Mutating a minibinder against a Campylobacter BspA family protein

The target is a BspA family leucine-rich repeat surface protein from an unclassified Campylobacter, and the sequence used here may be a single domain of it. The binding site is a set of loops near the start of the chain, where aromatic and other hydrophobic side chains lie among polar and charged ones.

Target sequence: MNTWDTGNVHDMSAMFYDCYSLNKKILFDTKNVKTMRNMFVDCRSFNQKLSFNTKNVEDFSGMFSGCKSLNQTFDFDMSSAKK

Starting binder sequence: SSRRQRLAKLLPELIERKRQEAVAVLKRAGQPGNDEVIQAVVSFAKLRVRARRDGDSRDADRKKSSLEEIIENNPGLSELLQVIEEIDRRVDAV

Predicted complex (target, then binder):
Amino acid sequence: MNTWDTGNVHDMSAMFYDCYSLNKKILFDTKNVKTMRNMFVDCRSFNQKLSFNTKNVEDFSGMFSGCKSLNQTFDFDMSSAKK
Amino acid sequence: SSRRQRLAKLLPELIERKRQEAVAVLKRAGQPGNDEVIQAVVSFAKLRVRARRDGDSRDADRKKSSLEEIIENNPGLSELLQVIEEIDRRVDAV
């Protein structure tokens, strides 16, 4: 699956908000992302592991709110988190 | 008819039309079947309708800015900006 070139993206807020049927691995390069606020809100079918580089992410608020099918453990680096 | 009713009637048609336009853009860019892009466009349509309906555009504005940043980093996808802007225009007309 082709993905967008995201290496220079800083803001992934709400990227998949209300994507009810999304259930595919997301392979974005997130090294420069500062916020993932609400990134997967109400992704009701989503149950995939994520391998995001979160070293620079400061805001994780609501990232998986409403992900009713999600049953994964995430080892996100939270060292920059402010929310 | 009320704006809320007109938005509810618009949304399924908007989603299907803009989904098809995004599929066509991806095909021209050599990326057929990039479902992540298609779902991000559909998500924007839903958020934009919600913003118009409810008077709170914060999530829709953030989503639009994120999409614009991604499109800027992917020159082969520049036509998606027109898809995003047409969503704004169609919703604002209601």

The 94-residue minibinder meets the site mainly through its second and third helices and the loops beside them. All structures and binding outcomes here are computational estimates, and none has been measured. Each design is made by mutating the incumbent, the best binder so far.

1. Leu47 to Glu and Arg50 to Met change two helix 2 residues that rest against target Tyr17, with Arg50 also hydrogen bonding to it. The pair is predicted to render the binder far less potent than the incumbent. No reliable pose emerges. A carboxylate may be a poor substitute for leucine beside an aromatic ring, though either mutation could be responsible.

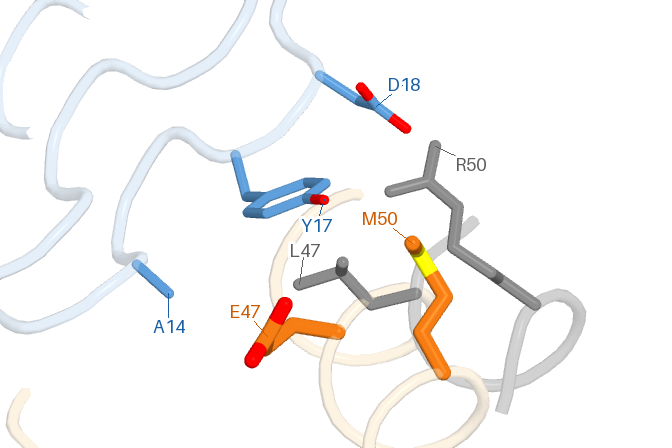
Leu47 to Glu and Arg50 to Met near target Tyr17 and Asp18, with old side chains gray, new ones orange and target residues blue. In every panel, a dashed line is a polar contact in that particular model; the text goes by what most predictions agree on, which may be fewer bonds.

2. Gln31 to Glu, Gln39 to Ile, Ile70 to Leu and Asn74 to Val come together. The glutamines touch target Asn2 and Leu22, respectively; Ile70 sits against target Trp4, Val9 and Met15; and Asn74 touches target Trp4 and hydrogen bonds to the target's Asp5 backbone. Predicted affinity falls sharply. The binder's placement becomes uncertain, and one possible cause is that valine has no side-chain amide for hydrogen bonding.

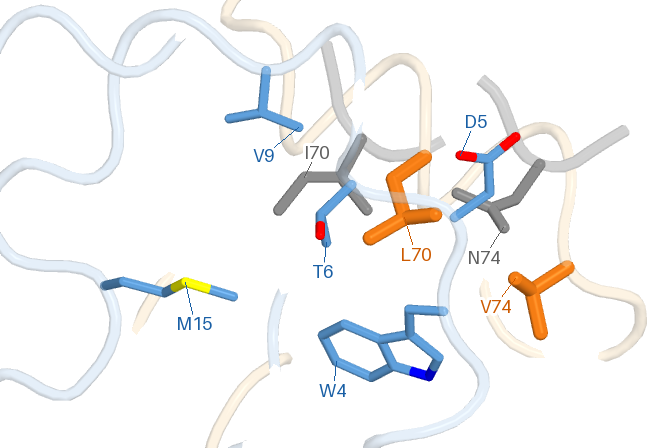
Ile70 to Leu and Asn74 to Val beside target Trp4, Asp5, Val9 and Met15.

3. Asp35 to Gln alters a loop residue salt-bridged to target Lys24, and Leu47 to Phe enlarges a neighbor of target Tyr17. The model says they greatly weaken the interface. With no dependable structure, lost charge pairing and crowding both remain plausible reasons.

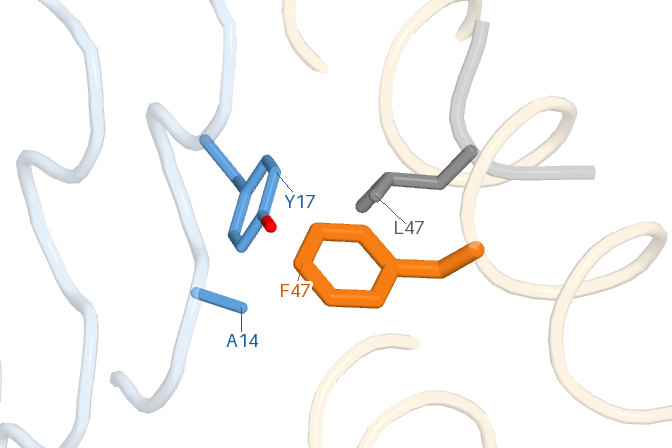
Leu47 to Phe beside target Ala14 and Tyr17.

4. Gln39 to Ile, Ala40 to Ile and Leu47 to Lys change helix 2 contacts with target Leu22, Trp4 and Tyr17, respectively, while Glu69 to Asn shortens a helix 3 residue that hydrogen bonds to target His10 and Asp11. Relative to the incumbent, the result is predicted to be a poorer binder. Its contacts are unresolved, but isoleucine may be too bulky at position 40, or asparagine too short at 69.

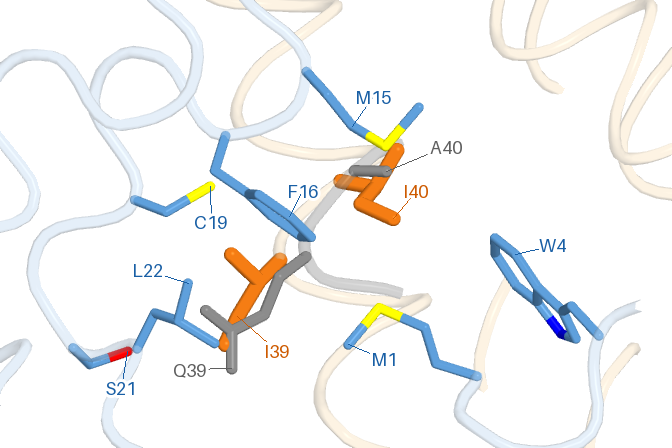
Ala40 to Ile and Gln39 to Ile near target Trp4, Phe16 and Leu22.

5. Arg19 to Met and Arg48 to Tyr affect residues without steady target contacts. They accompany Lys46 to Met and Asn73 to Arg, where the old residues hydrogen bond to the backbone of target Asp18 and to target Asn8, respectively. The set is expected to render the binder less potent. No clear binding mode appears; lost hydrogen bonds or a disturbed binder fold could contribute.

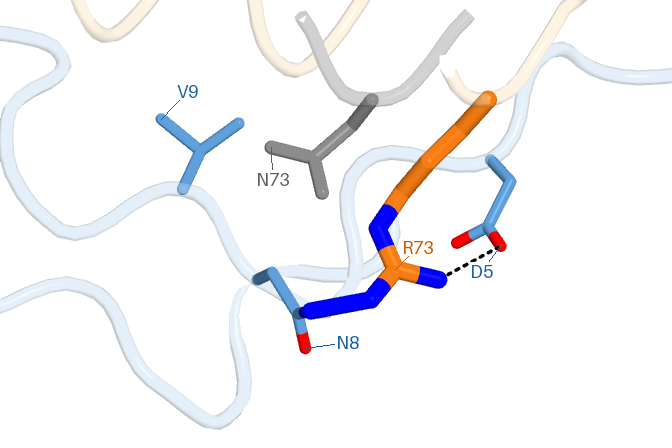
Asn73 to Arg near target Asp5, Asn8 and Val9.

6. Asn34 to Asp and Asn74 to Asp charge two loop residues that hydrogen bond to the target backbone at Asn2 and Asp5. This variant's computed affinity drops steeply, and the binder cannot be placed reliably. A likely reason is that the asparagine side chain can donate a hydrogen bond to a backbone carbonyl, whereas aspartate cannot.

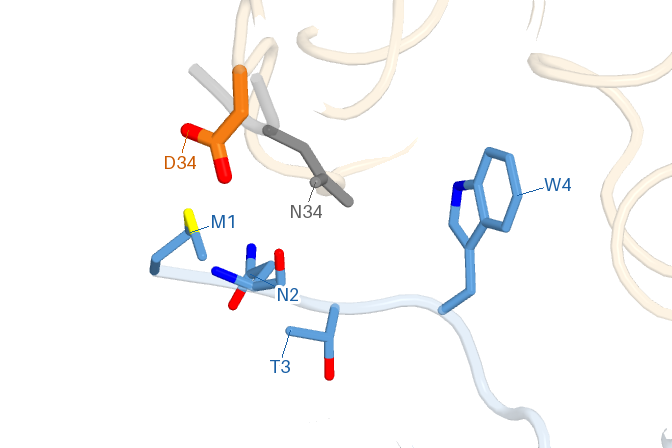
Asn34 to Asp, laid onto the incumbent's pose, near target Asn2 and Trp4.

7. Arg50 to Lys and Asp59 to Ala replace the hydrogen-bond partners of target Tyr17 and Asn38, respectively. The model says the interface stays about as strong, and the incumbent is kept. Lys50 only grazes target Tyr17, Ala59 makes no lasting contact, and binder Arg62 loses both its contact with target Ser13 and its closeness to the like-charged target Arg37. The two hydrogen bonds may be worth little, or reduced repulsion may offset their loss.

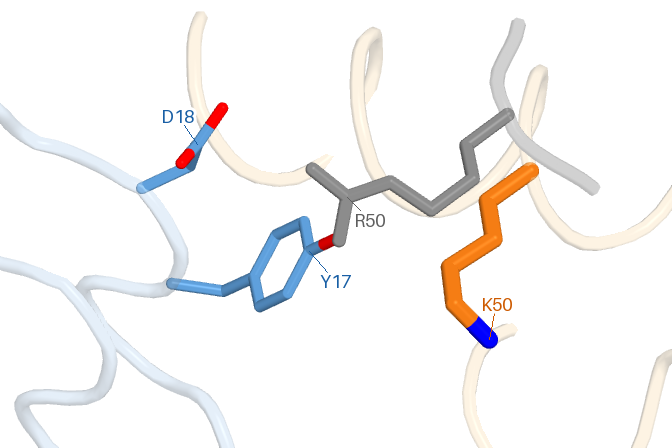
Arg50 to Lys beside target Tyr17 and Asp18.

8. Ser43 to Asp, alone, changes a helix 2 residue that hydrogen bonds to the backbone of target Tyr17. Relative to the incumbent, it makes a far poorer binder in the prediction. No trustworthy pose remains, which suggests that a spot so close to the target backbone suits a small hydroxyl better than a larger, charged group.

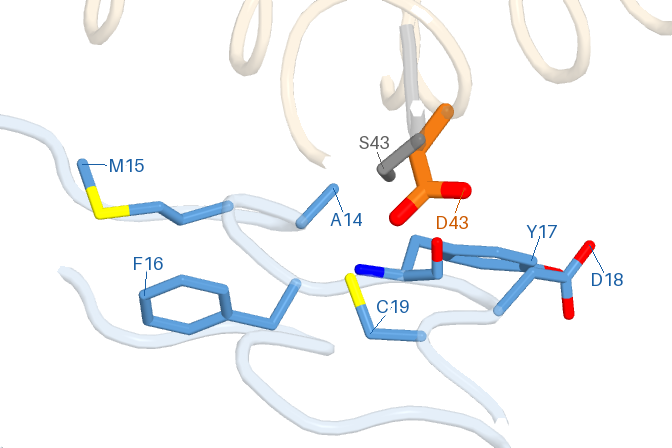
Ser43 to Asp near target Phe16, Tyr17 and Asp18.

9. Lys46 to His changes a helix 2 residue that leans on target Asp18 and hydrogen bonds to its backbone. It is predicted to render the binder far more potent, and this design becomes the incumbent. His46 gives up that bond but lies against target Asp18 and Tyr20. Binder Gln39 gains a hydrogen bond to the backbone of target Leu22, and binder Ala40 shifts from target Trp4 to Phe16, while binder Arg50 loses its hydrogen bond to target Tyr17. The ring may help helix 2 settle more snugly.

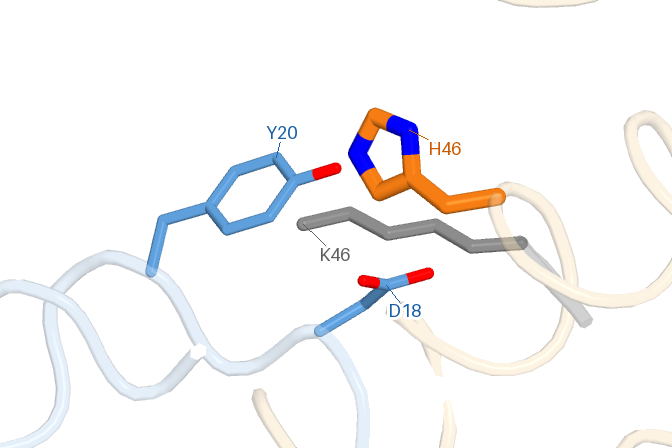
Lys46 to His beside target Asp18 and Tyr20.

10. Ser43 to Tyr and Lys63 to Trp replace residues that hydrogen bond to the target backbone, both at Tyr17 and the lysine also at Met15. Predicted affinity is greatly decreased relative to the incumbent. The complex is poorly defined, perhaps because two large rings cannot fit where the helices approach this loop.

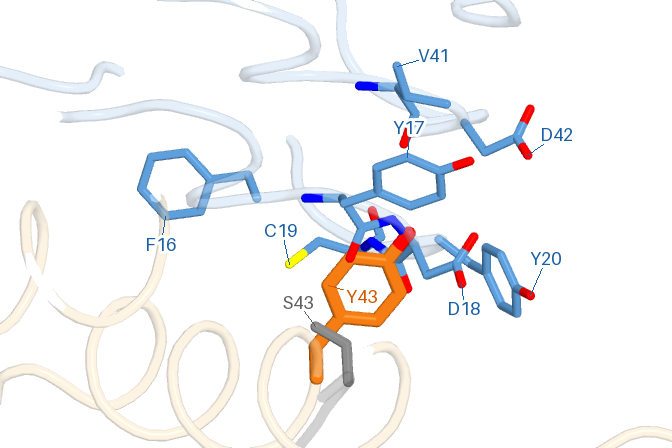
Ser43 to Tyr, laid onto the incumbent's pose, near target Tyr17, Asp18 and Cys19.

11. Arg50 to Phe removes what is now a salt bridge to target Asp18, and Lys63 to Ser shortens the helix 3 residue that reaches target Ala14, Met15 and Tyr17. The model says the pair severely weakens the interface. It offers no firm pose, but phenylalanine cannot pair with a charge, and serine is probably too short to reach the target backbone.

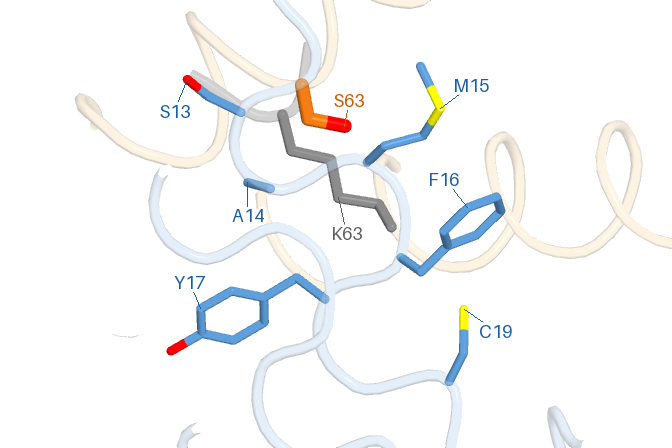
Lys63 to Ser near target Ala14, Met15 and Tyr17.

12. This design combines Glu36 to Gln, Ser43 to His, Ile70 to Phe and Asn74 to Ile. Glu36 touches target Lys24 and Ile26, Ser43 and Asn74 bond to the target backbone, and Ile70 nestles among target Trp4, Thr6, Val9, Met15 and Phe28. The mutations make a much poorer predicted binder than the incumbent. Its position is uncertain; crowding at 43 or 70 and lost hydrogen bonds are all possible causes.

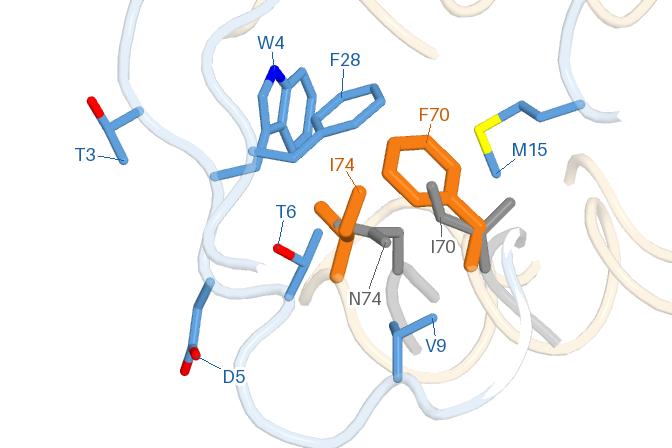
Ile70 to Phe and Asn74 to Ile near target Trp4, Asp5, Met15 and Phe28.

13. Val37 to Met, Arg50 to Ala, Glu69 to Leu and Ile70 to Trp come next. Val37 and Ile70 both touch target Trp4, Arg50 pairs with target Asp18, and Glu69 bonds to the target backbone at His10 and Asp11. The set is expected to render the binder far less potent. No convincing complex forms in the model. Tryptophan may overfill the hydrophobic patch, although two polar contacts are removed as well.

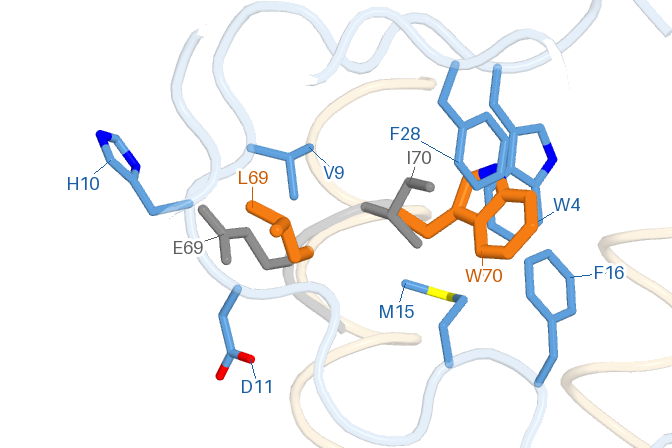
Ile70 to Trp and Glu69 to Leu, laid onto the incumbent's pose, near target Trp4, Val9, His10 and Asp11.

14. Glu36 to Pro, Gln39 to Glu and Arg62 to Ser join the reversion His46 to Lys. Beforehand, Glu36 touches target Lys24 and Ile26; Gln39, target Cys19, Ser21 and Leu22; His46, target Asp18 and Tyr20; and Arg62, target Ser13 and Arg37. Computed affinity increases, and all four mutations are carried forward. Pro36 adds a contact with target Phe16, Glu39 keeps only target Cys19, Lys46 forms a salt bridge with target Asp18, and Ser62 just brushes the target. Binder Asp35 also gains a hydrogen bond to target Trp4. Proline may suit the start of helix 2, and serine may relieve repulsion from target Arg37, but their contributions cannot be separated.

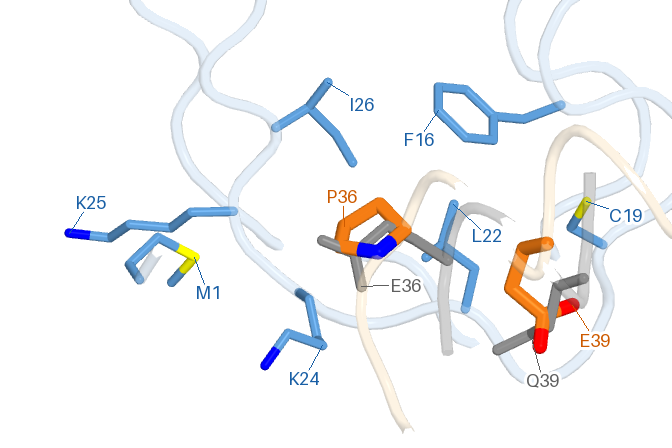
Glu36 to Pro and Gln39 to Glu near target Phe16, Cys19, Lys24 and Ile26.

15. Gln31 to Phe changes a loop residue touching target Trp4, and Asp59 to Ile changes a helix 3 residue that now has no steady partner. The model says they strengthen the interface, and both enter the incumbent. Phe31 spreads over target Asn2, Thr3 and Trp4, while Ile59 meets target Tyr17. The backbones of binder Ala29 and Gly30 gain hydrogen bonds to target Asn2, as does binder Ser62 to target Ser13. Added hydrophobic contact at either position plausibly accounts for the gain.

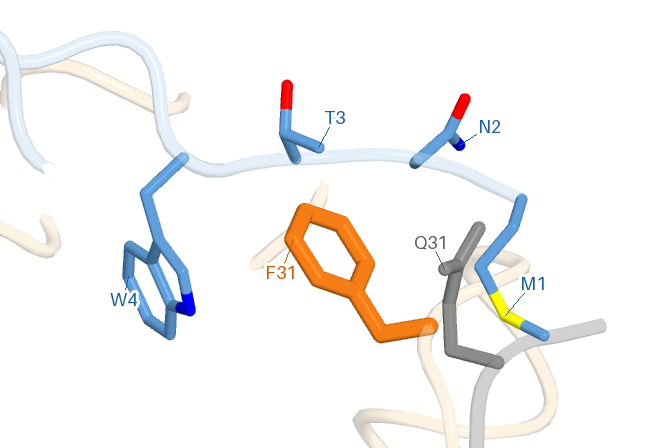
Gln31 to Phe beside target Asn2, Thr3 and Trp4.

16. Phe31 to Thr, Glu39 to Lys, Glu69 to Asp and Asn74 to Pro are made together. Phe31 covers target Asn2 through Trp4, Glu39 touches target Cys19, and Glu69 and Asn74 bond to the target backbone. Relative to the incumbent, this is predicted to be a far poorer binder. Its pose is unsettled, so the reasons are tentative: threonine covers less surface, aspartate has less reach, and proline constrains the loop.

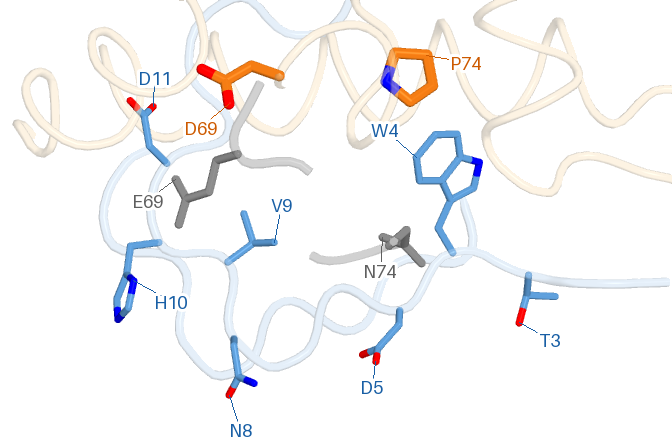
Asn74 to Pro and Glu69 to Asp, laid onto the incumbent's pose, near target Trp4, Asp5, His10 and Asp11.

The best design overall is design 15, which has a confidently modelled interface and is predicted to bind far better than the start. It carries Gln31 to Phe, Glu36 to Pro, Gln39 to Glu, Asp59 to Ile and Arg62 to Ser, with position 46 back at lysine.

Final binder sequence: SSRRQRLAKLLPELIERKRQEAVAVLKRAGFPGNDPVIEAVVSFAKLRVRARRDGDSRIADSKKSSLEEIIENNPGLSELLQVIEEIDRRVDAV

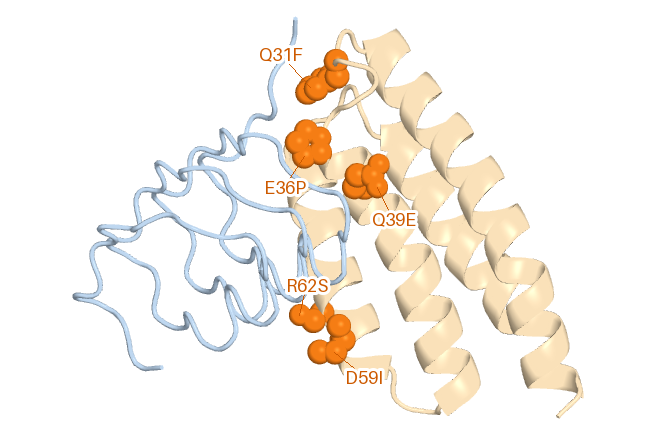
The final complex, with the target pale blue, the binder pale orange and side chains that differ from the start as orange spheres.

The predictions favor a binder that surrounds the target's aromatic residues with closely fitting hydrophobic side chains. Binder Phe31, Val37, Ile70 and Leu77 gather around target Trp4, binder Pro36 and Ala40 meet target Phe16, and binder Leu47 and Ile59 meet target Tyr17.

They also favor keeping the binder's hydrogen bonds to the target backbone, through a small Ser43, a long Lys63 and Glu69, and Asn74. A small, neutral residue at binder position 62 appears to suit the neighborhood of target Arg37. Binder Arg50 pairs with target Asp18, although lysine is tolerated in one earlier design. At position 46, histidine gives a large predicted gain alone, yet lysine serves in the best combination.

The clearest thing to avoid is aspartate at binder position 43. The predictions also disfavor designs that put rings at 43 or 70, replace Leu47 with a charged or aromatic residue, or give up Lys63, Glu69 or Asn74. Those warnings are less certain, because each rests on mutations made in combination.